# Editing an antibody Fv against a PIN domain nuclease

The starting design is an antibody Fv seated on a mostly helical face of its target, a PIN domain nuclease from a Thermoprotei archaeon. Every structure and outcome here is predicted, not measured.

Target: MERKAKLVVDTSVAVKWFATEKYSEKALKIRDAYFRRELKLIAPDLIYYEIANALRFHRKLKFSKNDIVNAVNSIKLLHITCSPNRLDWLKASELSLDFNINIYDAIYIAFAVNRECRLVTSDEKLYNKLEKFQDNVIVLLKDYNI

Starting design: VH: DVQLQESGPSLVKPSQTLSLTCSVTGDSIDFGWWSWIRKFPGNRLEYMGYVSYDGDKYYNPSLKSRISITRDTSKNQYYLDLNSVTTEDTATYYCANGMLLYWGQGTLVTVSA VL: DIVLTQSPATLSVTPGNSVSLSCRASQSVFFFLHWYQQKSHESPRLLIKFASELESGIPSRFSGSGSGTDFTLSINSVETEDFGMYFCQQESDFQFTFGGGTKLEIK

Predicted starting complex, target first:
């Protein structure tokens, strides 16, 4: 039987694959589990732009142009991204209006909702805004166990 | 269980093309990326390059003019072609997955007249 | 191009003693450094991933440390099965580079 565990990852988690930050070891265990086929990872293609920007403006580390390009290519090679479909945009717009969050955050949650899985995030402020939304849709990286 | 297995000739003459096949079981080569590595006499390892699920390729610059890595998704195999070999290309050749987690057992290729 | 320099080239040790192997990168690879063991006639085996994370099934006498440019593999109380080659490998740009290796041999 194929493994059924699926997760949406956002940039707050994926940046920890390329930069040493709090909970990087947990983020790397998720990446490692994906490589071992123990779980499936999913992300909107927005993540390419966000990872490049997160590394470009990283507060502690200075990434070269090659580092940024490698990170974007690394995510492409994982084969985890897809473009949002009409239902993703509909759900993201609904979430954005209902919870007063920007579309960039909402699209990740929409991906999780529409694919019946959880979003793992390191963004505690986002998590707190959506705490009352569907039990167990969003999980903090610090609380996630593989 | 992911398993990789190299196959091809063990002896190649100088100036010929070295051609190897990696057969993959337990995973699809339409996922991730797939590598070739070689170990020279004297235990030096050299990363040769990869082919990815979407056909993207990376070649070590020292080999770029001579190397080609291709794939056949219908057979779940990927291939190494190294042109114009010399005795300096004598090595044990390994295939491995993209994160170098799963390796084939290796195949020794000797280049000699 | 990122160069990994391993030292020493050869390390002789009596079983039961502890050793440390060094890997130095010519520029920062952050924590994207991995350690492999290769015994005669075997394929490389991953020991430590991401500088310090022990791979599943690897004995706890192996440990890794470091970040940026300076990395260390430690073997506490070397056993006879540990003799062989040890390689560091970096992946910071997906253009993987191996160090020249350290041979661990019986004293």
């Amino acid at each position: 039987m194929e493994r059924k565990a699926k997760l949406v990852v956002d940039t707050s988690v994926a940046v920890k694959w390329f930069a040493t930050e709090k909970y990087s070891e947990k983020a790397l265990k998720i990446r490692d589990a994906y490589f071992r086929r123990e779980l499936k990872l999913i992300a909107p293609d927005l993540i390419y732009y966000e990872i490049a920007n997160a590394l470009r403006f990283h507060r502690k580390l200075k990434f070269s142009k090659n580092d940024i390009v490698n990170a974007v290519n690394s995510i492409k090679l994982l084969h985890i991204t897809c473009s949002p479909n009409r239902l993703d945009w509909l759900k993201a717009s609904e979430l954005s209006l209902d919870f007063n969050i920007n579309i960039y955050d909402a699209i990740y949650i929409a991906f999780a909702v529409n694919r019946e899985c959880r979003l793992v995030t390191s963004d505690e402020k986002l998590y707190n805004k959506l705490e009352k939304f569907q039990d167990n849709v969003i999980v903090l990286l610090k609380d996630y166990n593989i | 269980d992911v398993q990789l297995q190299e196959s091809g000739p063990s002896l190649v003459k100088p100036s010929q093309t070295l051609s190897l096949t990696c057969s993959v079981t337990g995973d699809s080569i339409d996922f991730g990326w797939w590598s070739w590595i070689r170990k020279f006499p004297g235990n030096r390892l050299e990363y040769m390059g990869y082919v990815s699920y979407d056909g993207d390729k990376y070649y070590n610059p020292s080999l770029k003019s001579r190397i080609s890595i291709t794939r056949d998704t219908s057979k779940n195999q990927y291939y190494l072609d190294l042109n114009s070999v010399t005795t300096e290309d004598t090595a044990t050749y390994y295939c491995a997955n993209g994160m170098l987690l799963y390796w084939g057992q290796g195949t020794l290729v000797t280049v000699s007249a | 191009d990122i160069v990994l320099t391993q030292s020493p080239a050869t390390l002789s040790v009596t079983p039961g003693n502890s050793v440390s192997l060094s890997c130095r990168a010519s520029q920062s690879v952050f924590f994207f450094l991995h350690w492999y063991q290769q015994k005669s006639h075997e394929s490389p085996r991953l020991l430590i991933k991401f500088a310090s994370e022990l791979e599943s099934g690897i004995p706890s006498r192996f440990s890794g440390s470091g970040s940026g440019t300076d990395f260390t593999l430690s073997i506490n109380s070397v056993e006879t099965e540990d003799f062989g080659m040890y390689f560091c490998q970096q992946e910071s740009d997906f253009q993987f580079t191996f160090g020249g290796g350290t041979k661990l041999e019986i004293k």

Binder residues carry H: for the heavy chain or L: for the light chain, and unprefixed residues belong to the target. Numbering runs sequentially along each chain.

The heavy chain lays H:F31 against Y34 and R37, and H:W33 against F35, L77 and L78. The light chain rests L:F30 on F63 and D67, and L:F32 on W17 and F18. Salt bridges join H:D27 to R37, L:K49 to D32, L:E55 to R36 and L:E91 to R31. Each variant is built from and compared with the best design so far, called the parent.

## 1. H:S52G and L:F94L

H:S52 in CDR-H2 has no consistent target contact, and L:F94 in CDR-L3 grazes L77. The predicted interaction suffers, so the parent stays. The variant cannot be placed reliably, leaving the cause, and each edit's share in it, unclear.

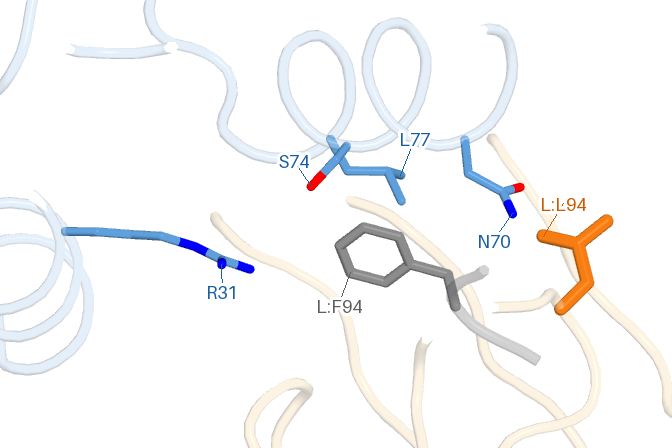
L:F94L is overlaid on the parent's pose near R31, N70, S74 and L77, with the old side chain gray, the new one orange and target residues blue. Dashes in these pictures mark polar contacts in a single prediction; the text follows the consensus of the predictions, so the two can differ.

## 2. L:D93A

L:D93 in CDR-L3 only brushes N70. Trimming it to alanine is likely a setback, and the edit is dropped. No dependable pose emerges, so contacts cannot explain the loss.

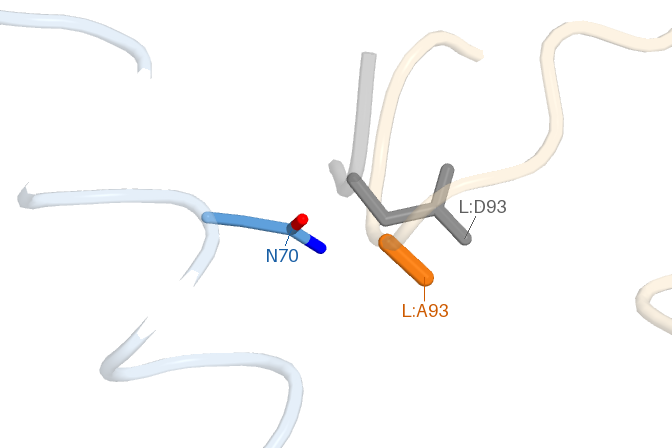
L:D93A is overlaid on the parent's pose beside N70.

## 3. H:F31W and L:S92V

H:F31 in CDR-H1 lies against Y34 and R37, while L:S92 in CDR-L3 just reaches N70. The edits tighten the binder's modelled grip, and this variant becomes the parent.

H:W31 keeps both contacts, reaches K40 and forms a backbone hydrogen bond to R37. L:V92 settles against N70. Elsewhere, H:V2 meets R37, L:E91 meets F35, and L:Q27 hydrogen-bonds to N70. Both new side chains plausibly bury more surface, but neither can be credited alone.

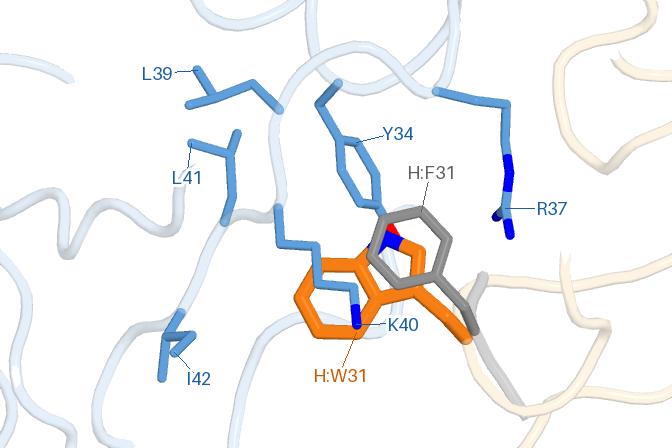
H:F31W appears near Y34, R37 and K40, with the old binder overlaid on the new pose.

## 4. L:E55D

L:E55 in CDR-L2 forms a salt bridge with R36. With the shorter aspartate, the variant is predicted to bind about as well, and the parent stays. The bridge survives, although H:N97 loses a hydrogen bond to the F35 backbone. Either acid seems able to reach the arginine.

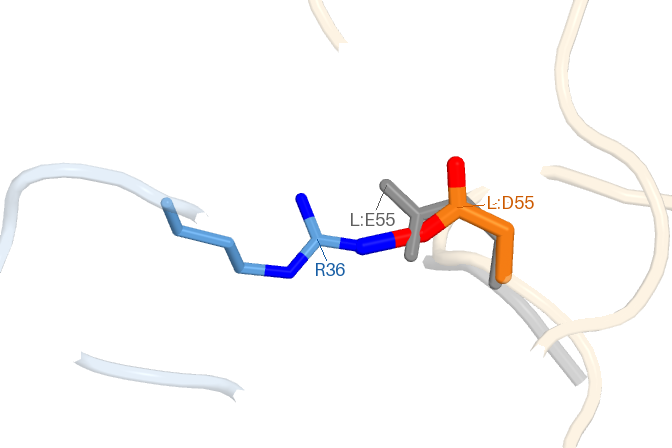
L:E55D is shown beside R36.

## 5. H:L101V and L:E55D

H:L101 in CDR-H3 leans on R36, the salt-bridge partner of L:E55. On this prediction, the pair would make binding stronger, and both edits are carried forward.

H:V101 touches F35 as well as R36, L:D55 keeps the bridge, and L:F50 gains contact with R31. Since L:E55D alone changes little, the valine probably drives the gain, perhaps because its compact shape fits better beside F35. It may still depend on the accompanying aspartate.

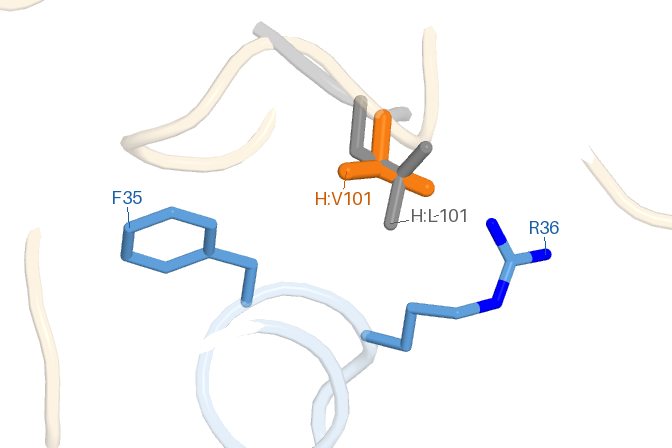
H:L101V is shown with F35 and R36.

## 6. L:F31Y

L:F31 in CDR-L1 lightly touches W17 and T20. Computed binding for the tyrosine variant is level with the parent, which is retained. L:Y31 hydrogen-bonds to T20, but that bond may only repay the cost of taking its hydroxyl out of water.

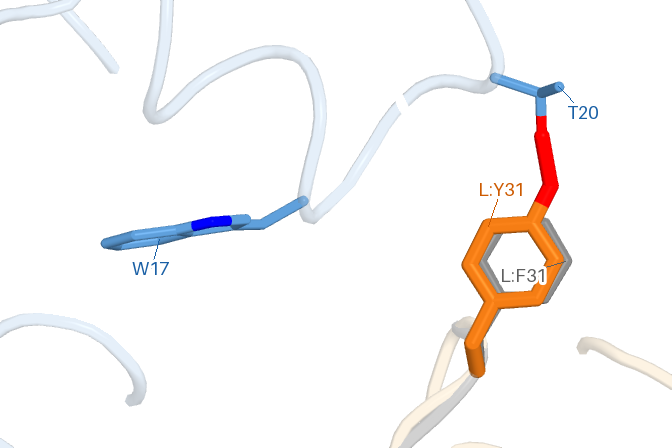
L:F31Y is shown with W17 and T20.

## 7. H:Y50R

In the parent, H:Y50 in CDR-H2 rests against the target's H79 and hydrogen-bonds to it. The predicted interaction suffers with arginine, so tyrosine stays.

H:R50 merely grazes L77. H:D56 gains contact with H79, but H:W33 loses Y34 and L:F50 loses L28. A flexible, charged side chain appears to be a poor substitute for the ring's packing.

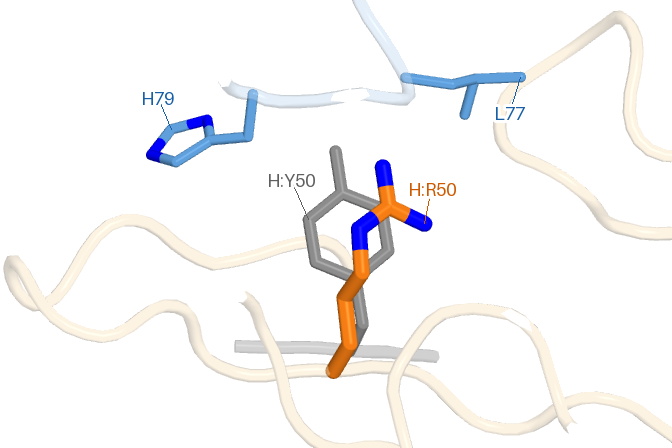
H:Y50R is shown with the target's L77 and H79.

## 8. H:Y50P

Proline now replaces the same tyrosine beside H79. This is likely a large setback, and the edit is discarded. H:P50 makes no lasting target contact, H:W31 loses L39, and H:W33 loses Y34 and L78. Besides removing the ring and hydroxyl, proline may distort the backbone supporting these neighbors.

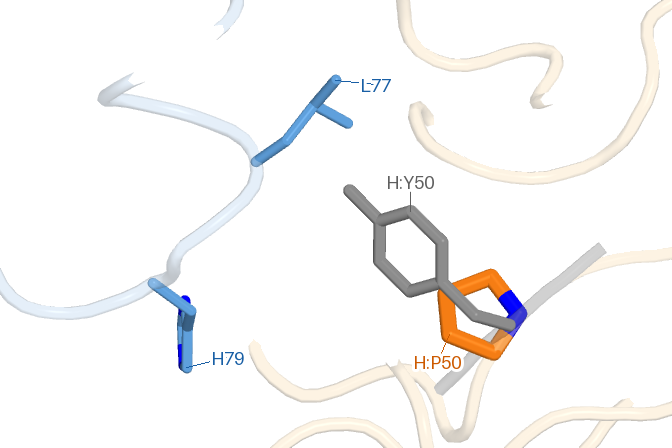
H:Y50P is shown with the target's L77 and H79.

## 9. H:Y50L

Leucine offers a nonpolar replacement for the tyrosine at H79. The modelled grip loosens greatly, and the parent stands. H:L50 hardly reaches H79, and L:F50 loses L28. Together, the replacements suggest that this site favors tyrosine's combination of reach, flat surface and hydrogen bonding.

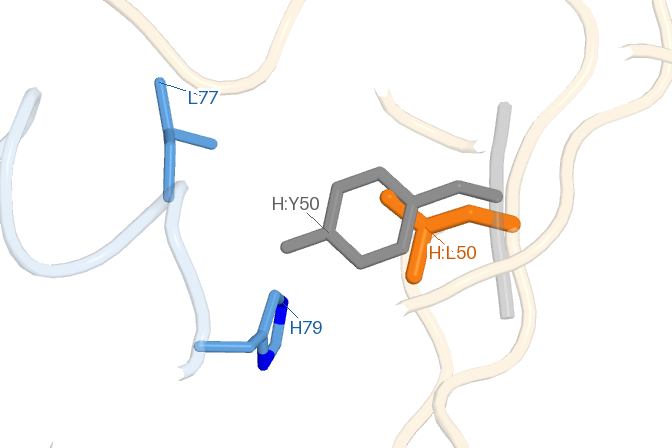
H:Y50L is shown with the target's L77 and H79.

## 10. H:G32K and L:F32L

H:G32 in CDR-H1 skims Y34 and R37, while L:F32 in CDR-L1 presses against W17, F18 and R31. The variant is predicted to bind far worse and is set aside. It has no reliable pose to interpret. Crowding by lysine and loss of aromatic packing are both possible, but cannot be separated.

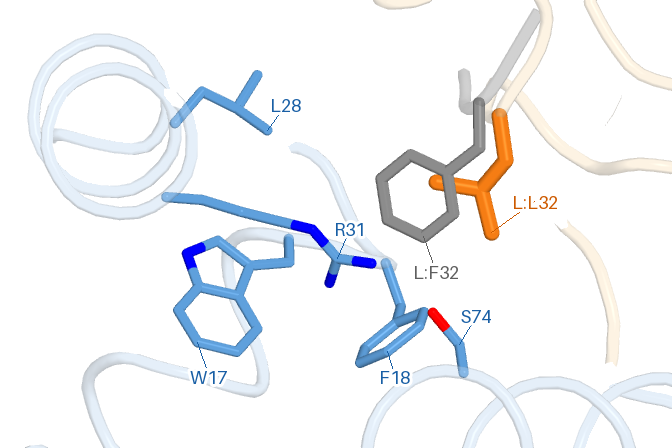
L:F32L is overlaid on the parent's pose near W17, F18 and R31.

## 11. L:D93L

In the current parent, L:D93 makes only glancing contact with L77. On this prediction, leucine would make binding weaker, so aspartate stays.

L:L93 lies against N70, while L:F50 loses L28. Because alanine also fares worse, aspartate's polarity or its effect on the loop may matter more than its sparse contacts suggest.

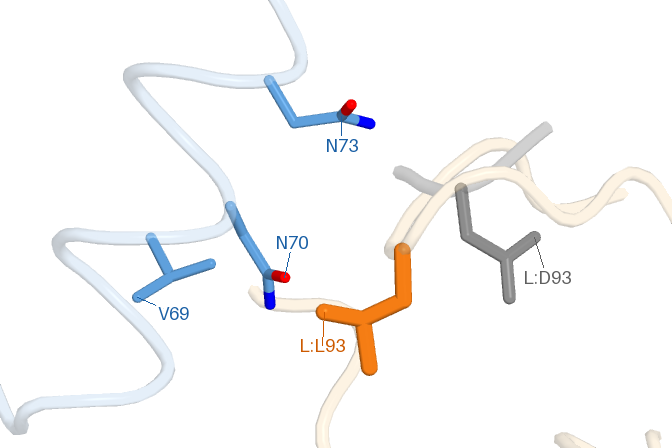
L:D93L appears near V69, N70 and N73, with the old binder overlaid on the new pose.

## 12. H:D27E and L:F30M

H:D27 in CDR-H1 touches and salt-bridges R37. L:F30 in CDR-L1 covers F18, F63, D67, N70 and A71. Computed binding is on a par with the parent, and neither edit is kept.

H:E27 bridges to K4 as well as R37, whereas L:M30 retains only D67. Among other shifts, L:E53 gains a salt bridge to R31, while H:Y50 and L:Q27 lose hydrogen bonds. Gains and losses may cancel, so neither edit is necessarily neutral alone.

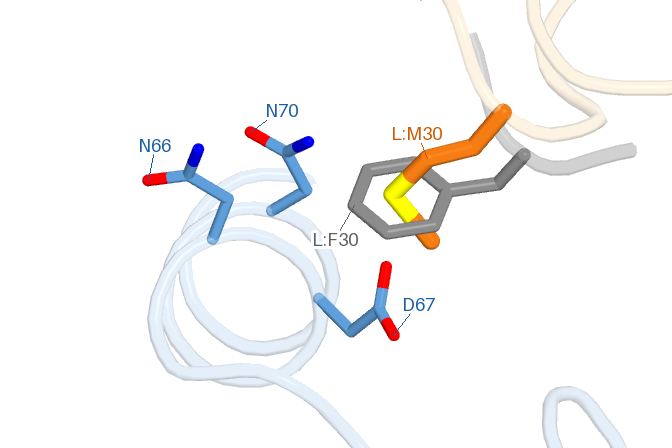
L:F30M appears near N66, D67 and N70, with the old binder overlaid on the new pose.

## 13. L:K49L

The framework residue L:K49 salt-bridges D32 but sits near the like-charged R36. The predicted interaction is essentially unaffected by leucine, and the parent stays.

L:L49 contacts D32 and F35, while H:V101 loses R36. New packing and relief of repulsion may offset the missing bridge.

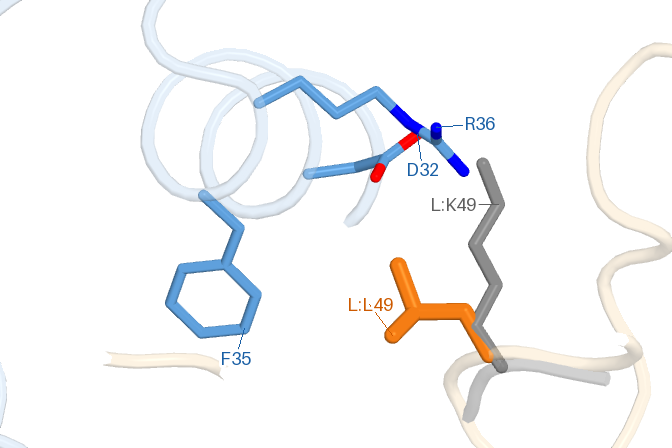
L:K49L is shown with D32, F35 and R36.

## 14. L:F30W

L:F30 spans the patch formed by F18, F63, D67, N70 and A71. Tryptophan here is likely a large improvement, and this variant becomes the parent.

L:W30 touches the same residues, so its larger ring may cover them more fully. L:F31 gains F18, L:F32 trades W17 for N70, and H:D56 meets H79, while the hydrogen bonds from H:Y50 to H79 and L:Q27 to N70 disappear. The gain belongs to this edit, although the contacts do not fully explain its size.

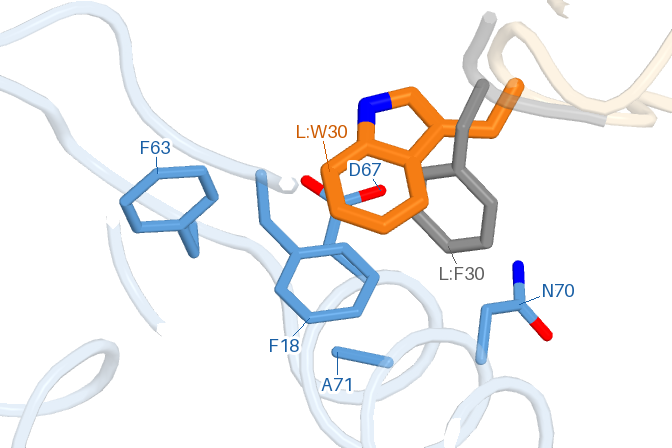
L:F30W appears among F18, F63, D67, N70 and A71, with the old binder overlaid on the new pose.

## 15. H:D27V and L:F94D

H:D27 pairs with the charge of R37, and L:F94 now rests on N73 and L77. The edits sharply loosen the modelled grip and are dropped.

H:V27 still touches R37 but cannot form a salt bridge, and L:D94 has no stable contact. R37 also loses its contact with H:V2 and its backbone hydrogen bonds from H:S28 and H:W31. New hydrogen bonds from H:W33 and H:Y50 apparently fail to compensate. Either edit, or both, could be responsible.

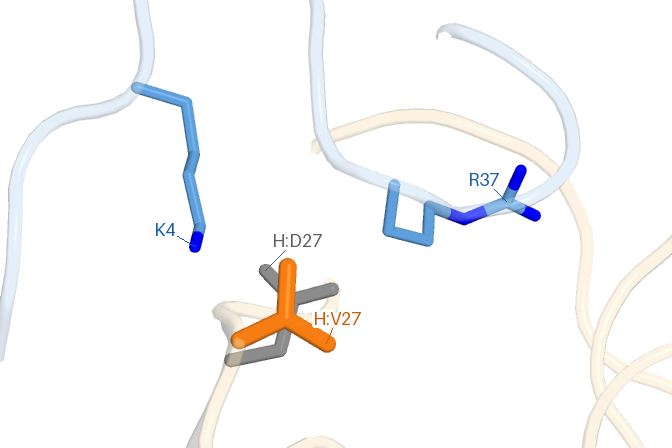
H:D27V is shown with K4 and R37.

## 16. H:G32Y and H:Y102Q

H:G32 brushes Y34 and R37. H:Y102 in CDR-H3 lies along R36 and R37 and hydrogen-bonds to the R36 backbone. The variant is predicted to bind far worse, so the parent stays.

H:Y32 contacts Y34, F35 and R37 and bonds to the F35 backbone, but H:Q102 scarcely reaches R37. H:N97 and H:V101 lose their hold on F35, and H:V2 loses R37. The new ring may displace its neighbors, the lost ring may be important, or both.

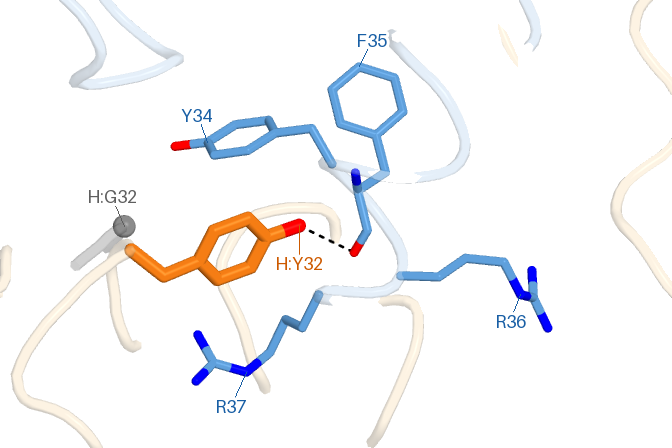
H:G32Y is shown with Y34, F35, R36 and R37.

## What this target wants from a binder

The best design is variant 14, which carries H:F31W, H:L101V, L:F30W, L:E55D and L:S92V. It is predicted to bind far better than the start, with a confidently modelled interface.

Final design: VH: DVQLQESGPSLVKPSQTLSLTCSVTGDSIDWGWWSWIRKFPGNRLEYMGYVSYDGDKYYNPSLKSRISITRDTSKNQYYLDLNSVTTEDTATYYCANGMLVYWGQGTLVTVSA VL: DIVLTQSPATLSVTPGNSVSLSCRASQSVWFFLHWYQQKSHESPRLLIKFASELDSGIPSRFSGSGSGTDFTLSINSVETEDFGMYFCQQEVDFQFTFGGGTKLEIK

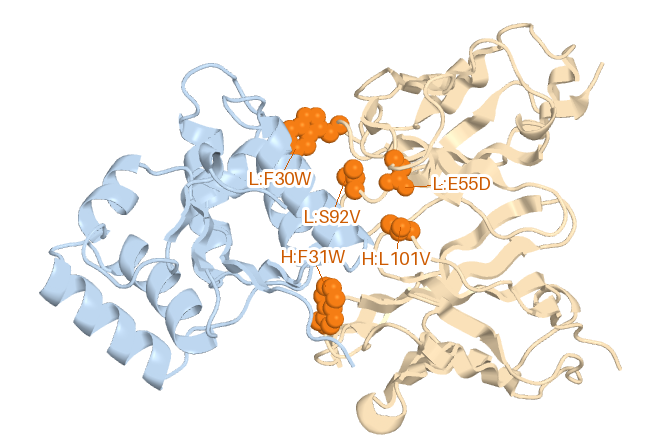
The final complex shows the target in pale blue, the binder in pale orange and side chains that differ from the start as orange spheres.

The predictions favor broad aromatic side chains, most clearly tryptophan at L:30 over the F18 and F63 patch, and tyrosine at H:50 beside L77 and H79, where H:W33 also rests. Paired edits give less direct support to H:W31, H:Y102, L:F32 and L:F94, and to compact valines at H:101 and L:92.

They also favor acids facing the target's arginines, at H:27 for R37 and at L:55 for R36, where either length serves. The salt bridge from L:K49 appears exchangeable for nonpolar packing.

They argue against arginine, proline or leucine at H:50, against nonpolar replacements for L:D93 and, more tentatively, against bulk at H:G32. An added contact does not by itself promise stronger predicted binding, so each edit is best judged alongside what its neighbors lose.